The binder in this example covers a patch built from two kinds of surface. Short strands supply a greasy floor of phenylalanine, valine and proline, and the loops around it carry acidic residues and exposed backbone. The target is the urease accessory protein UreD from Nocardioides, possibly only one domain of it; UreD helps assemble the nickel-containing active site of urease. The binder is a nanobody. Every structure and binding effect described here was calculated, and none has been tested in the laboratory.

Target sequence: MRTRTRTEVRSSHLRAFRLDDERVALVPEQAVLLAGDHVTVRVRVDAGERLRLVEPGGTVAYAMRGLDARWDVEIEVEPGGALAWDAEPFVVADGADVHRGLRVEAGGAVSLRETLVLGRSGEGPGRLRTRTDVTRAGVPLLVEELDSGVGLGGHRVLDQVLHLGTDCARDGMRLESGDCLHRWLGGAVHESRLYSSSPSPE
Starting binder sequence: QVQLQESGGGLVQPGGSLRLSCAASGSISSMDVAGWYRQAPGKQREPVAISGPGGRTYYAEPVKGRFTISRDNAQNKVYLQMNSLKPEDTAVYYCWLLDYDARSFSWGQGTQVTVSS

A model of the two together, with the target as the first chain:
């Protein structure tokens, strides 16, 4: 009789590629992100387990000719589990229209970096709308929506790290729960004050 | 869409080596991701090795230390050097390429590798 949830990574468009005891790579098995795509990623981390997600390459959302696309991530980490995901930049090119959803049930520790980029060099920005929902034992810790059309002040890069159930000794916004969010807005990824703190995949 | 053709498969004894080659019909850029999957009879397809931007490489745990992925972007080729082969490595090996400029994912037709005494 099964009595516990297994650690797993599943996706509609990405393949989970286990590298070693802790690391899983997410690799597209088809081109993404295109008009009409709905990419899903679901991550579960069992009690007592550690998982690090890596991405061998970043994601570009391409021009969609008036259509849109969705990128939805669901994360559940059991008490005593830990997830680290230092995601590669997600680029929303000129003419793309992307909805990103993030839902996190943080029973255990979660460290999540997202780098969101509006437009490639030399082009106009794409349109990005995000919704983030973080809970712990059903209690909301963070609910946030962002819309690039009104909310980023002309900046092209949003870089952020969310630390849940783990030490956040750095400067940043403390949530009422004691968890933290570090955020930077600017013009280019390499200028982020958070950039040098990313794990190297080397 | 880029076409991929694998070669270099065959029959080899345990402990032997093979080098797989994958020829792409179009350019491979430094921003592309390439790799190898394999599928044994009656099993699901599984990843083997990945070559990503910046010269980064990633290997499935069963092949780490024995297999080496490489690529020659100037020649439009991806390689898989397979050493210390085991019967468990018997499978059809598929090359794949994620071409960010062409916004396409391609895969080859496969090459059979058989490790048997």
């Amino acid at each position: 009789m099964r009595t516990r949830t297994r650690t797993e990574v599943r996706s509609s468009h990405l393949r989970a590629f286990r590298l070693d005891d802790e690391r899983v790579a997410l690799v597209p098995e088809q081109a993404v992100l295109l008009a009409g795509d709905h990419v899903t990623v679901r991550v579960r981390v069992d009690a007592g387990e550690r998982l690090r997600l890596v991405e061998p390459g970043g994601t570009v959302a391409y021009a969609m000719r008036g259509l849109d696309a969705r990128w939805d991530v669901e994360i559940e980490v059991e008490p005593g589990g830990a997830l680290a995901w230092d995601a590669e930049p997600f680029v929303v090119a000129d003419g793309a229209d992307v909805h990103r959803g993030l839902r996190v049930e943080a029973g255990g520790a979660v460290s999540l970096r997202e780098t969101l980029v509006l437009g490639r060099s030399g082009e106009g920005p794409g349109r990005l709308r995000t919704r983030t929902d973080v809970t712990r034992a059903g209690v909301p810790l963070l609910v946030e929506e962002l819309d690039s059309g009104v909310g980023l002040g002309g900046h092209r890069v949003l870089d952020q790290v969310l630390h849940l159930g783990t030490d956040c000794a750095r400067d940043g916004m403390r949530l009422e729960s004691g968890d933290c969010l570090h955020r930077w807005l600017g013009g280019a990824v390499h200028e982020s004050r958070l950039y040098s703190s990313s794990p190297s995949p080397e | 869409q880029v076409q991929l053709q694998e070669s270099g498969g065959g029959l080899v004894q345990p402990g032997g080596s093979l080098r797989l080659s994958c020829a792409a019909s179009g350019s491979i850029s430094s921003m592309d991701v390439a790799g190898w999957y394999r599928q044994a009879p009656g099993k699901q397809r599984e990843p083997v090795a990945i070559s990503g931007p910046g010269g980064r490489t990633y290997y499935a745990e069963p092949v780490k230390g024995r297999f080496t992925i490489s690529r020659d972007n100037a020649q439009n080729k991806v390689y898989l050097q397979m050493n210390s082969l085991k019967p468990e490595d018997t499978a059809v090996y598929y090359c794949w390429l994620l071409d960010y400029d062409a916004r396409s994912f391609s895969w080859g037709q496969g090459t059979q590798v058989t490790v048997s005494s």

Residues are numbered sequentially along each chain. In the starting model, binder residues I50 and Y58 sit over the target's F17, L19, V27, V54 and P56, while binder F105 covers P28, E29 and Q30. At the edge, binder K64 forms a salt bridge with target D20, and the backbone of binder R45 hydrogen-bonds to target R15. Each variant below is compared with the baseline, the best design so far; a variant predicted to improve on it becomes the new baseline.

## Variant 1: S104D

S104 lies in CDR3, where it only grazes target A31. The edit puts a negative charge there. What S104D produces, where the target is concerned, is predicted to be essentially unaltered binding, and the baseline stays. D104 makes no lasting contact with the target, so there was probably little at this position to gain or lose.

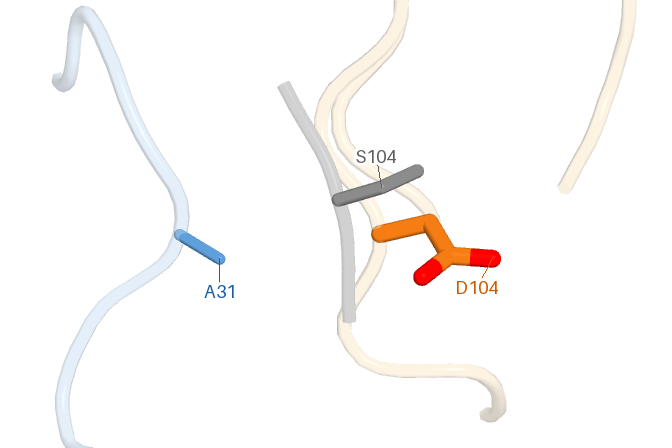
S104D near target residue A31, with the old side chain in gray, the new one in orange and the target in blue. Throughout, dashed lines are the polar contacts of just the one model drawn; the text counts only contacts that most of the models share.

## Variant 2: F105K

F105, also in CDR3, lies against target P28, E29 and Q30. The edit replaces its aromatic ring with a flexible, positively charged chain. Once F105K is introduced, the interaction between this binder and the target is predicted to weaken greatly, so the baseline stays. The model no longer places the binder reliably. Lysine could in principle attract E29, but it probably cannot replace the greasy cover that phenylalanine gives P28.

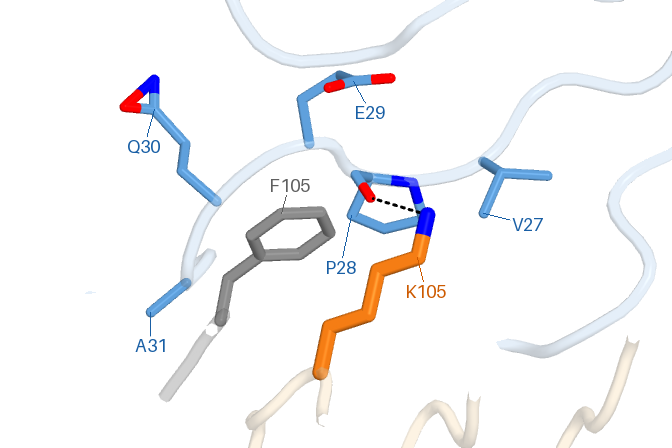
F105K beside target residues V27, P28, E29, Q30 and A31.

## Variant 3: I50W

I50, in CDR2, fills a greasy spot between target F17, V27 and P56. Tryptophan is greasy too, but far larger. The I50W variant looks, by prediction, like a much worse binder than the baseline, which is kept. No trustworthy placement emerges, so there are no new contacts to read. A likely reason is size: the space that holds isoleucine may not admit a double ring.

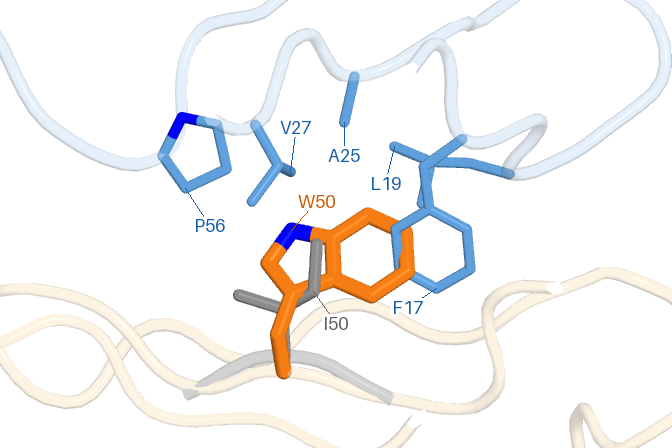
I50W laid onto the earlier design's pose, near target residues F17, L19, A25, V27 and P56.

## Variant 4: G52S

G52 sits in CDR2 and has only slight contact with target P56. The edit adds a small hydroxyl-bearing side chain. Following G52S, this binder is predicted to bind the target more tightly, and the edit is carried forward. The S52 side chain hydrogen-bonds to the backbone of P56 and rests against that residue, while F105 now also reaches A31. Serine is probably small enough to fit and polar enough to use the exposed backbone.

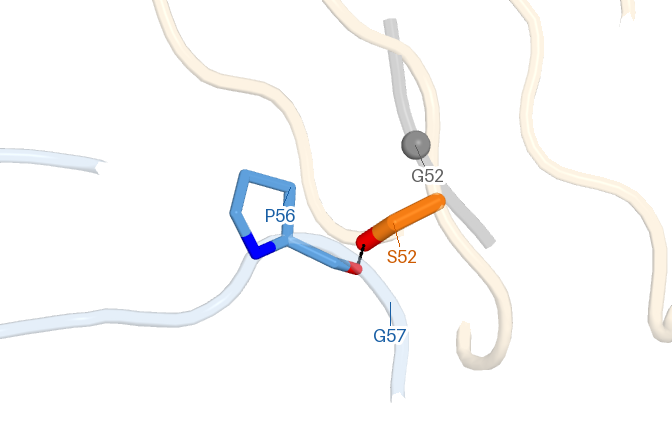
G52S beside target residues P56 and G57.

## Variant 5: D101R

D101, in CDR3, lightly touches target R120. The edit reverses its charge. The binder with D101R is predicted to underperform the baseline, which stays in place. R101 has no lasting contact with the target. Exchanging an acid for a base beside an arginine probably turns a mild attraction into a mild repulsion.

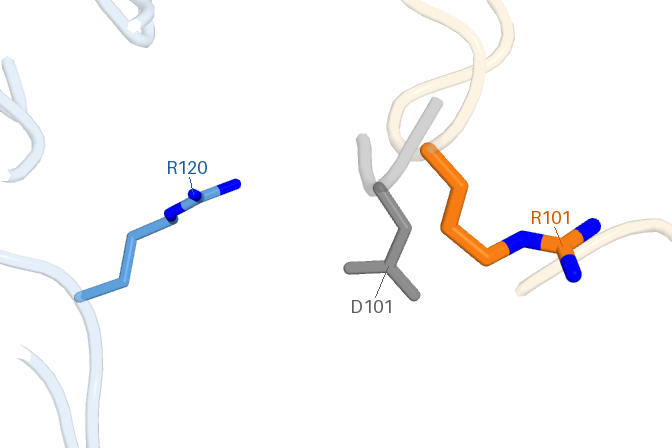
D101R near target residue R120.

## Variant 6: R56Y and Y58G

Both residues belong to CDR2. R56 forms a salt bridge with target E88, and Y58 covers L19, V54 and P56. The edits replace the charge with an aromatic ring and remove the second side chain altogether. What R56Y with Y58G produces, where the target is concerned, is predicted to be far weaker binding, so neither is kept. The model finds no dependable placement. Losing both the charge pair and the greasy cover could explain this, but the two effects cannot be separated.

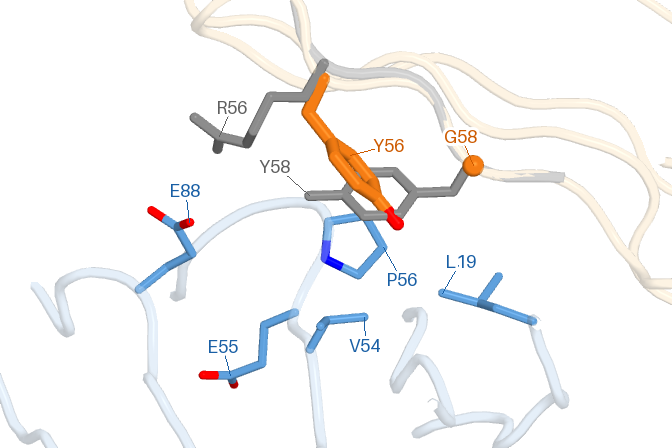
R56Y and Y58G laid onto the earlier design's pose, near target residues L19, V54, E55, P56 and E88.

## Variant 7: D32S and D101R

D101R returns, now joined by D32S in CDR1. D32 has no lasting contact with the target, and D101 still only brushes R120. Once D32S and D101R are introduced together, the interaction between this binder and the target is predicted to strengthen, and both are carried forward. Neither new side chain holds a steady contact, but W96 and L98 now reach P28, and the Y100 side chain hydrogen-bonds to the backbone of G58. Since D101R alone was predicted to be worse, D32S appears to matter in this pairing, though the contacts do not show how.

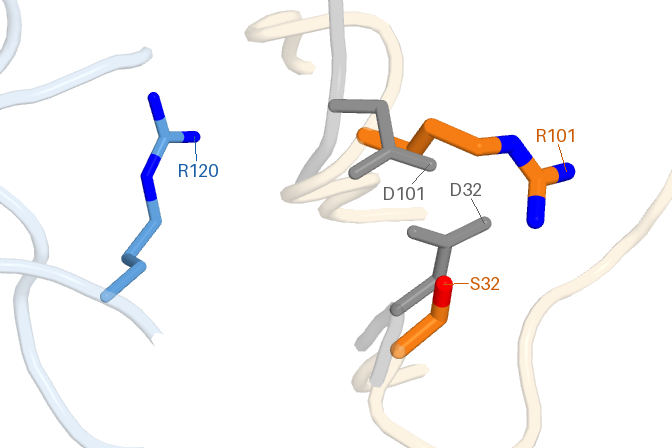
D32S and D101R, with target residue R120 drawn.

## Variant 8: R103G

R103, in CDR3, lies against target Y62. The edit strips away its long charged side chain. The R103G variant looks, by prediction, like a better binder than the baseline, and G103 is carried forward. G103 merely grazes A31 and Y62, and S52 no longer rests against P56, though its hydrogen bond remains. Elsewhere, E61 gains contact with R18, including a hydrogen bond between the two backbones. R103 had no acidic partner here, so its charge was probably of little use.

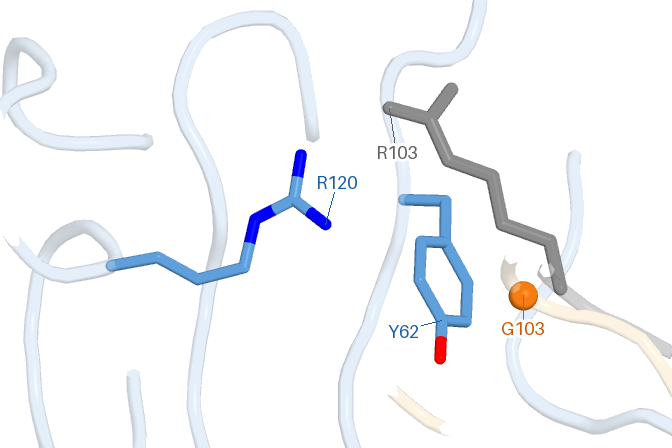
R103G near target residues Y62 and R120.

## Variant 9: S52L and Y58E

S52 hydrogen-bonds to the backbone of P56, and Y58 covers L19, V54 and P56. The edits make the first position greasy and the second acidic. Following S52L and Y58E, this binder is predicted to bind the target much less tightly, and the baseline stays. No reliable placement results. Leucine cannot make serine's side-chain hydrogen bond, and a charged glutamate suits a greasy surface poorly; either edit, or both, could be responsible.

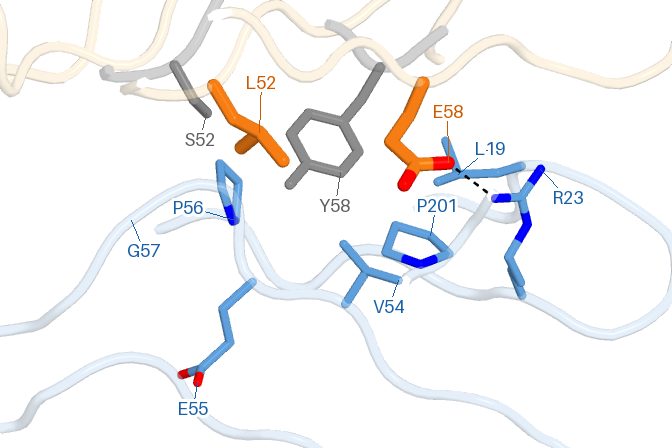
S52L and Y58E near target residues L19, R23, V54, E55, P56, G57 and P201.

## Variant 10: P53F and G103L

P53, in CDR2, touches P56 lightly, and G103 grazes A31 and Y62. Both edits add greasy bulk. The binder with P53F and G103L is predicted to underperform the baseline by a wide margin, so neither is kept. Yet F53 now lies against E88, and L103 against V60, Y62 and R120. In exchange, W96 loses V27 and the Y100 backbone loses its hydrogen bond to Y62. The added bulk may disturb contacts that matter more, but neither edit can be singled out.

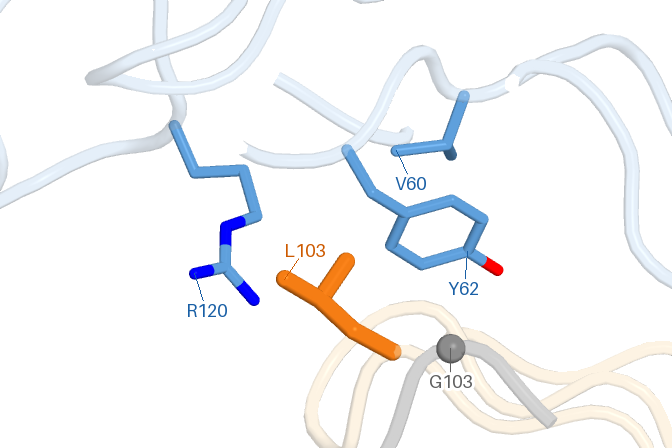
G103L near target residues V60, Y62 and R120.

## Variant 11: S52R

S52 still hydrogen-bonds to the backbone of P56. The edit exchanges it for a long, positively charged side chain. What S52R produces, where the target is concerned, is predicted to be much weaker binding, and S52 remains. On paper R52 looks generous: it keeps a side-chain hydrogen bond to the P56 backbone, rests against P56 and adds a salt bridge with E88. These contacts do not explain the loss, which is a reminder that counting interactions is not the same as predicting affinity.

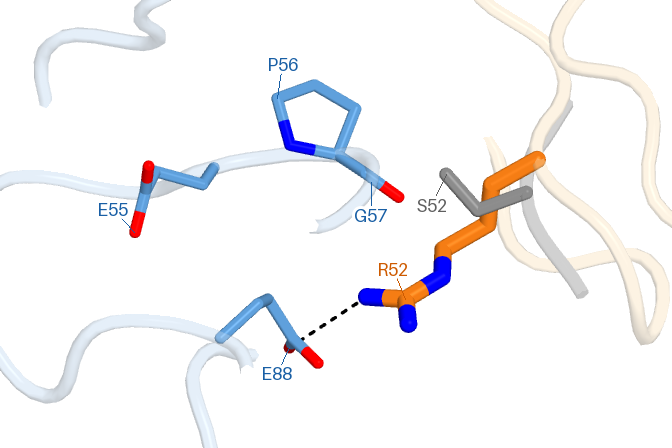
S52R near target residues E55, P56, G57 and E88.

## Variant 12: L98W and F105W

L98 lightly touches P28, while F105 covers P28, E29, Q30 and A31. Both CDR3 residues become tryptophan. Once L98W and F105W are introduced, the interaction between this binder and the target is predicted to weaken greatly, so both are dropped. W98 lies against A31, and W105 against V27, P28 and E29. Meanwhile Y37 loses its packing on E29, and E61 loses its contacts with R18. Two large rings may be too much bulk here, though the pair hides which one costs more.

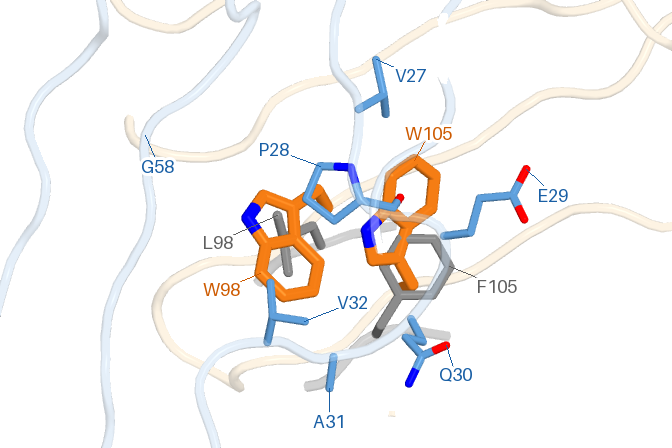
L98W and F105W near target residues V27, P28, E29, Q30, A31, V32 and G58.

## Variant 13: I50N

I50 still sits against F17, V27 and P56. Asparagine is closer to it in size than tryptophan, but polar. The I50N variant looks, by prediction, like a far worse binder than the baseline, which is retained. The binder settles in a different pose, where the N50 side chain hydrogen-bonds to the backbone of P28. A polar side chain is probably a poor match for the greasy surroundings that isoleucine fills.

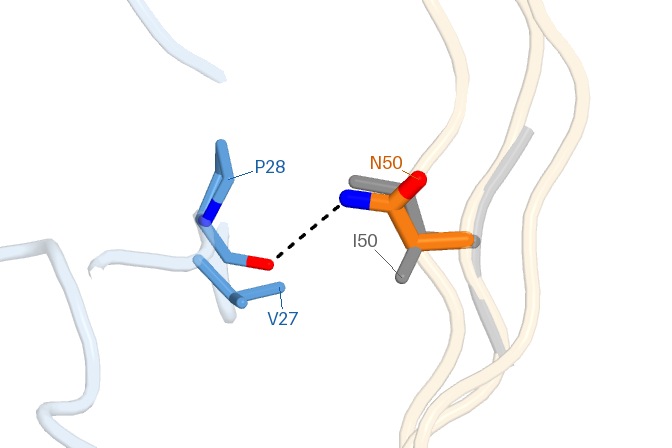
I50N near target residues V27 and P28, with the old binder laid onto the new pose.

## Variant 14: Y59F

Y59, in CDR2, skims F17, R18 and L19. The edit removes only its hydroxyl. Following Y59F, this binder is predicted to bind the target about as tightly as the baseline, which stays. F59 skims the same three residues, so the hydroxyl probably contributes little.

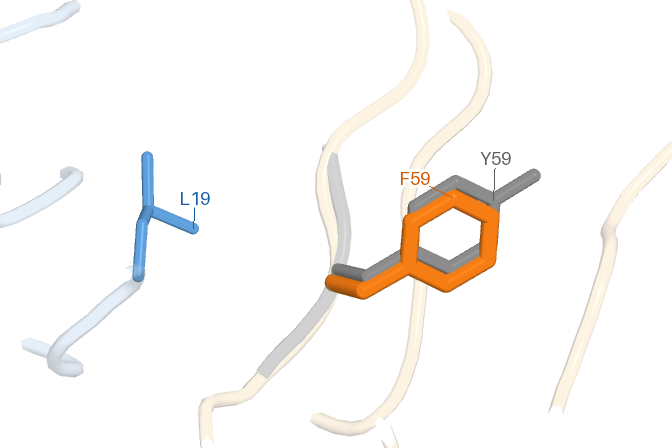
Y59F near target residue L19.

## Variant 15: V33T and R101H

V33, in CDR1, rests against P56, and R101 brushes R120. The edits make the first side chain more polar and the second smaller. The binder with V33T and R101H is predicted to roughly match the baseline, so neither is adopted. T33 only grazes G57, and H101 still brushes R120. S52 loses its hydrogen bond to P56 and W96 its packing on V27, while E61 gains contact with D20. These shifts may offset one another, but the contacts do not settle it.

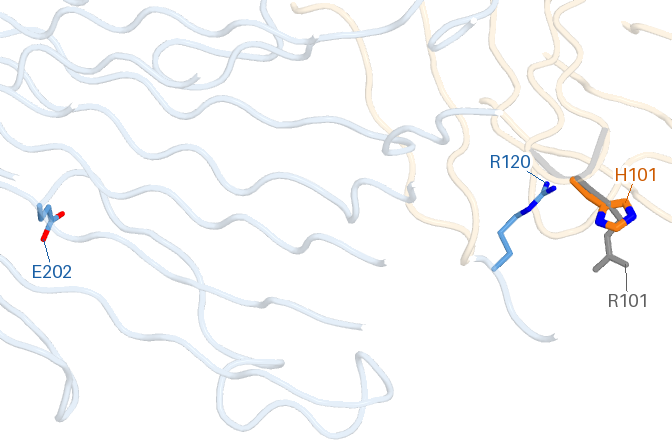
R101H near target residues R120 and E202.

## Variant 16: V33I and Y58F

V33 rests against P56, and Y58 covers L19, V54 and P56. One edit enlarges a greasy side chain; the other removes a hydroxyl. What V33I with Y58F produces, where the target is concerned, is predicted to be tighter binding, and both are carried forward. I33 reaches G57 as well as P56, while F58 keeps all three of its neighbors. Greasier side chains probably suit this surface, although the gain cannot be assigned to either edit.

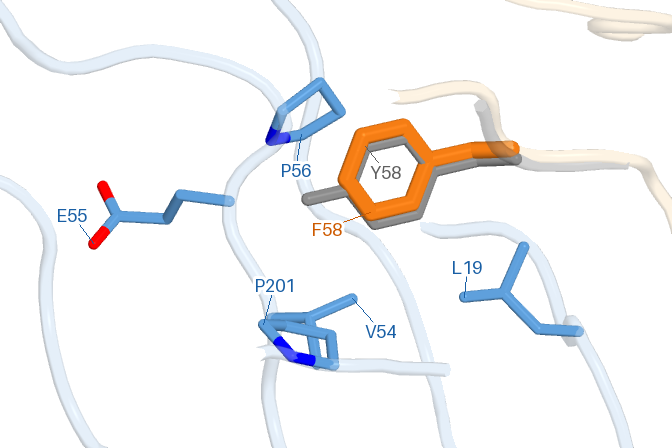
Y58F near target residues L19, V54, E55, P56 and P201.

## Variant 17: F58L

F58 covers L19, V54 and P56. The edit keeps the position greasy but gives up the aromatic ring. Once F58L is introduced, the interaction between this binder and the target is predicted to persist nearly unaltered, and F58 stays. L58 touches the same three residues, which suggests that greasy cover matters more here than aromaticity.

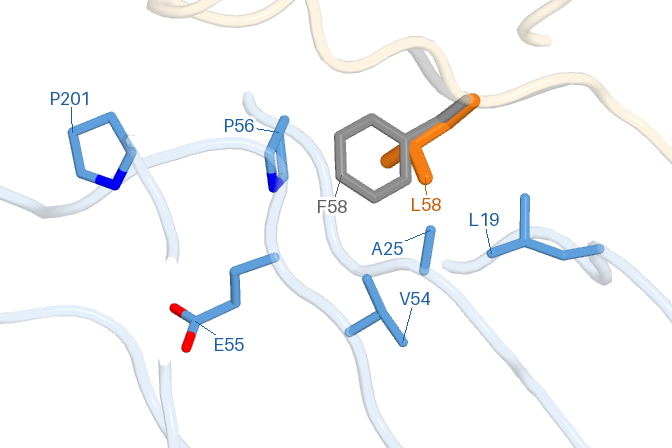
F58L near target residues L19, A25, V54, E55, P56 and P201.

## The final design

The best design is therefore the baseline from variant 16, carrying D32S, V33I, G52S, Y58F, D101R and R103G. It is predicted to bind far better than the starting design, with a confidently modelled interface.

Final binder sequence: QVQLQESGGGLVQPGGSLRLSCAASGSISSMSIAGWYRQAPGKQREPVAISSPGGRTFYAEPVKGRFTISRDNAQNKVYLQMNSLKPEDTAVYYCWLLDYRAGSFSWGQGTQVTVSS

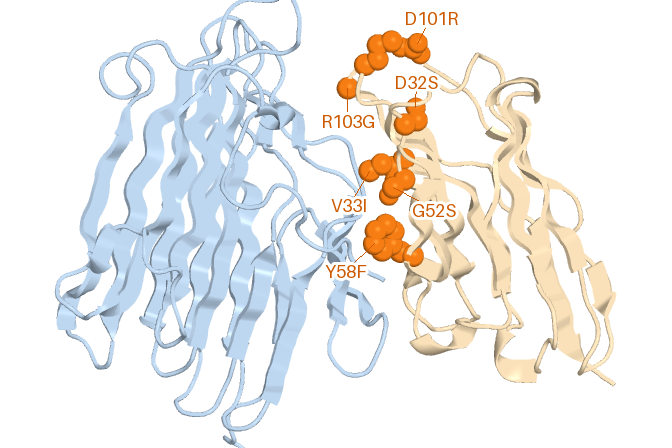
The whole final complex, with the target in pale blue, the binder in pale orange and the side chains that differ from the start as orange spheres.

## What this target wants from a binder

The predictions favor a greasy center. Position 50 should stay isoleucine, since both a bulky tryptophan and a polar asparagine are predicted to fail badly there. Position 58 wants a greasy side chain to cover L19, V54 and P56: phenylalanine and leucine score alike, while glycine and glutamate appear only in pairs that fare far worse. Position 105 favors phenylalanine. Lysine is clearly disfavored, and tryptophan is doubtful, having been tried only alongside L98W.

Around that center, restraint is favored. Position 52 suits a small serine that can hydrogen-bond to the P56 backbone; arginine is far worse despite its extra contacts. Position 103 does better with glycine than arginine, and leucine there is suspect but was tried only with P53F. Isoleucine at position 33 belongs to a favorable pair. Arginine at 101 is unfavorable alone yet acceptable beside D32S, so it should not be judged in isolation.

Finally, the framework contacts with R15, D20 and E29 persist in the final model, and are sensible to preserve, although no edit tested them directly.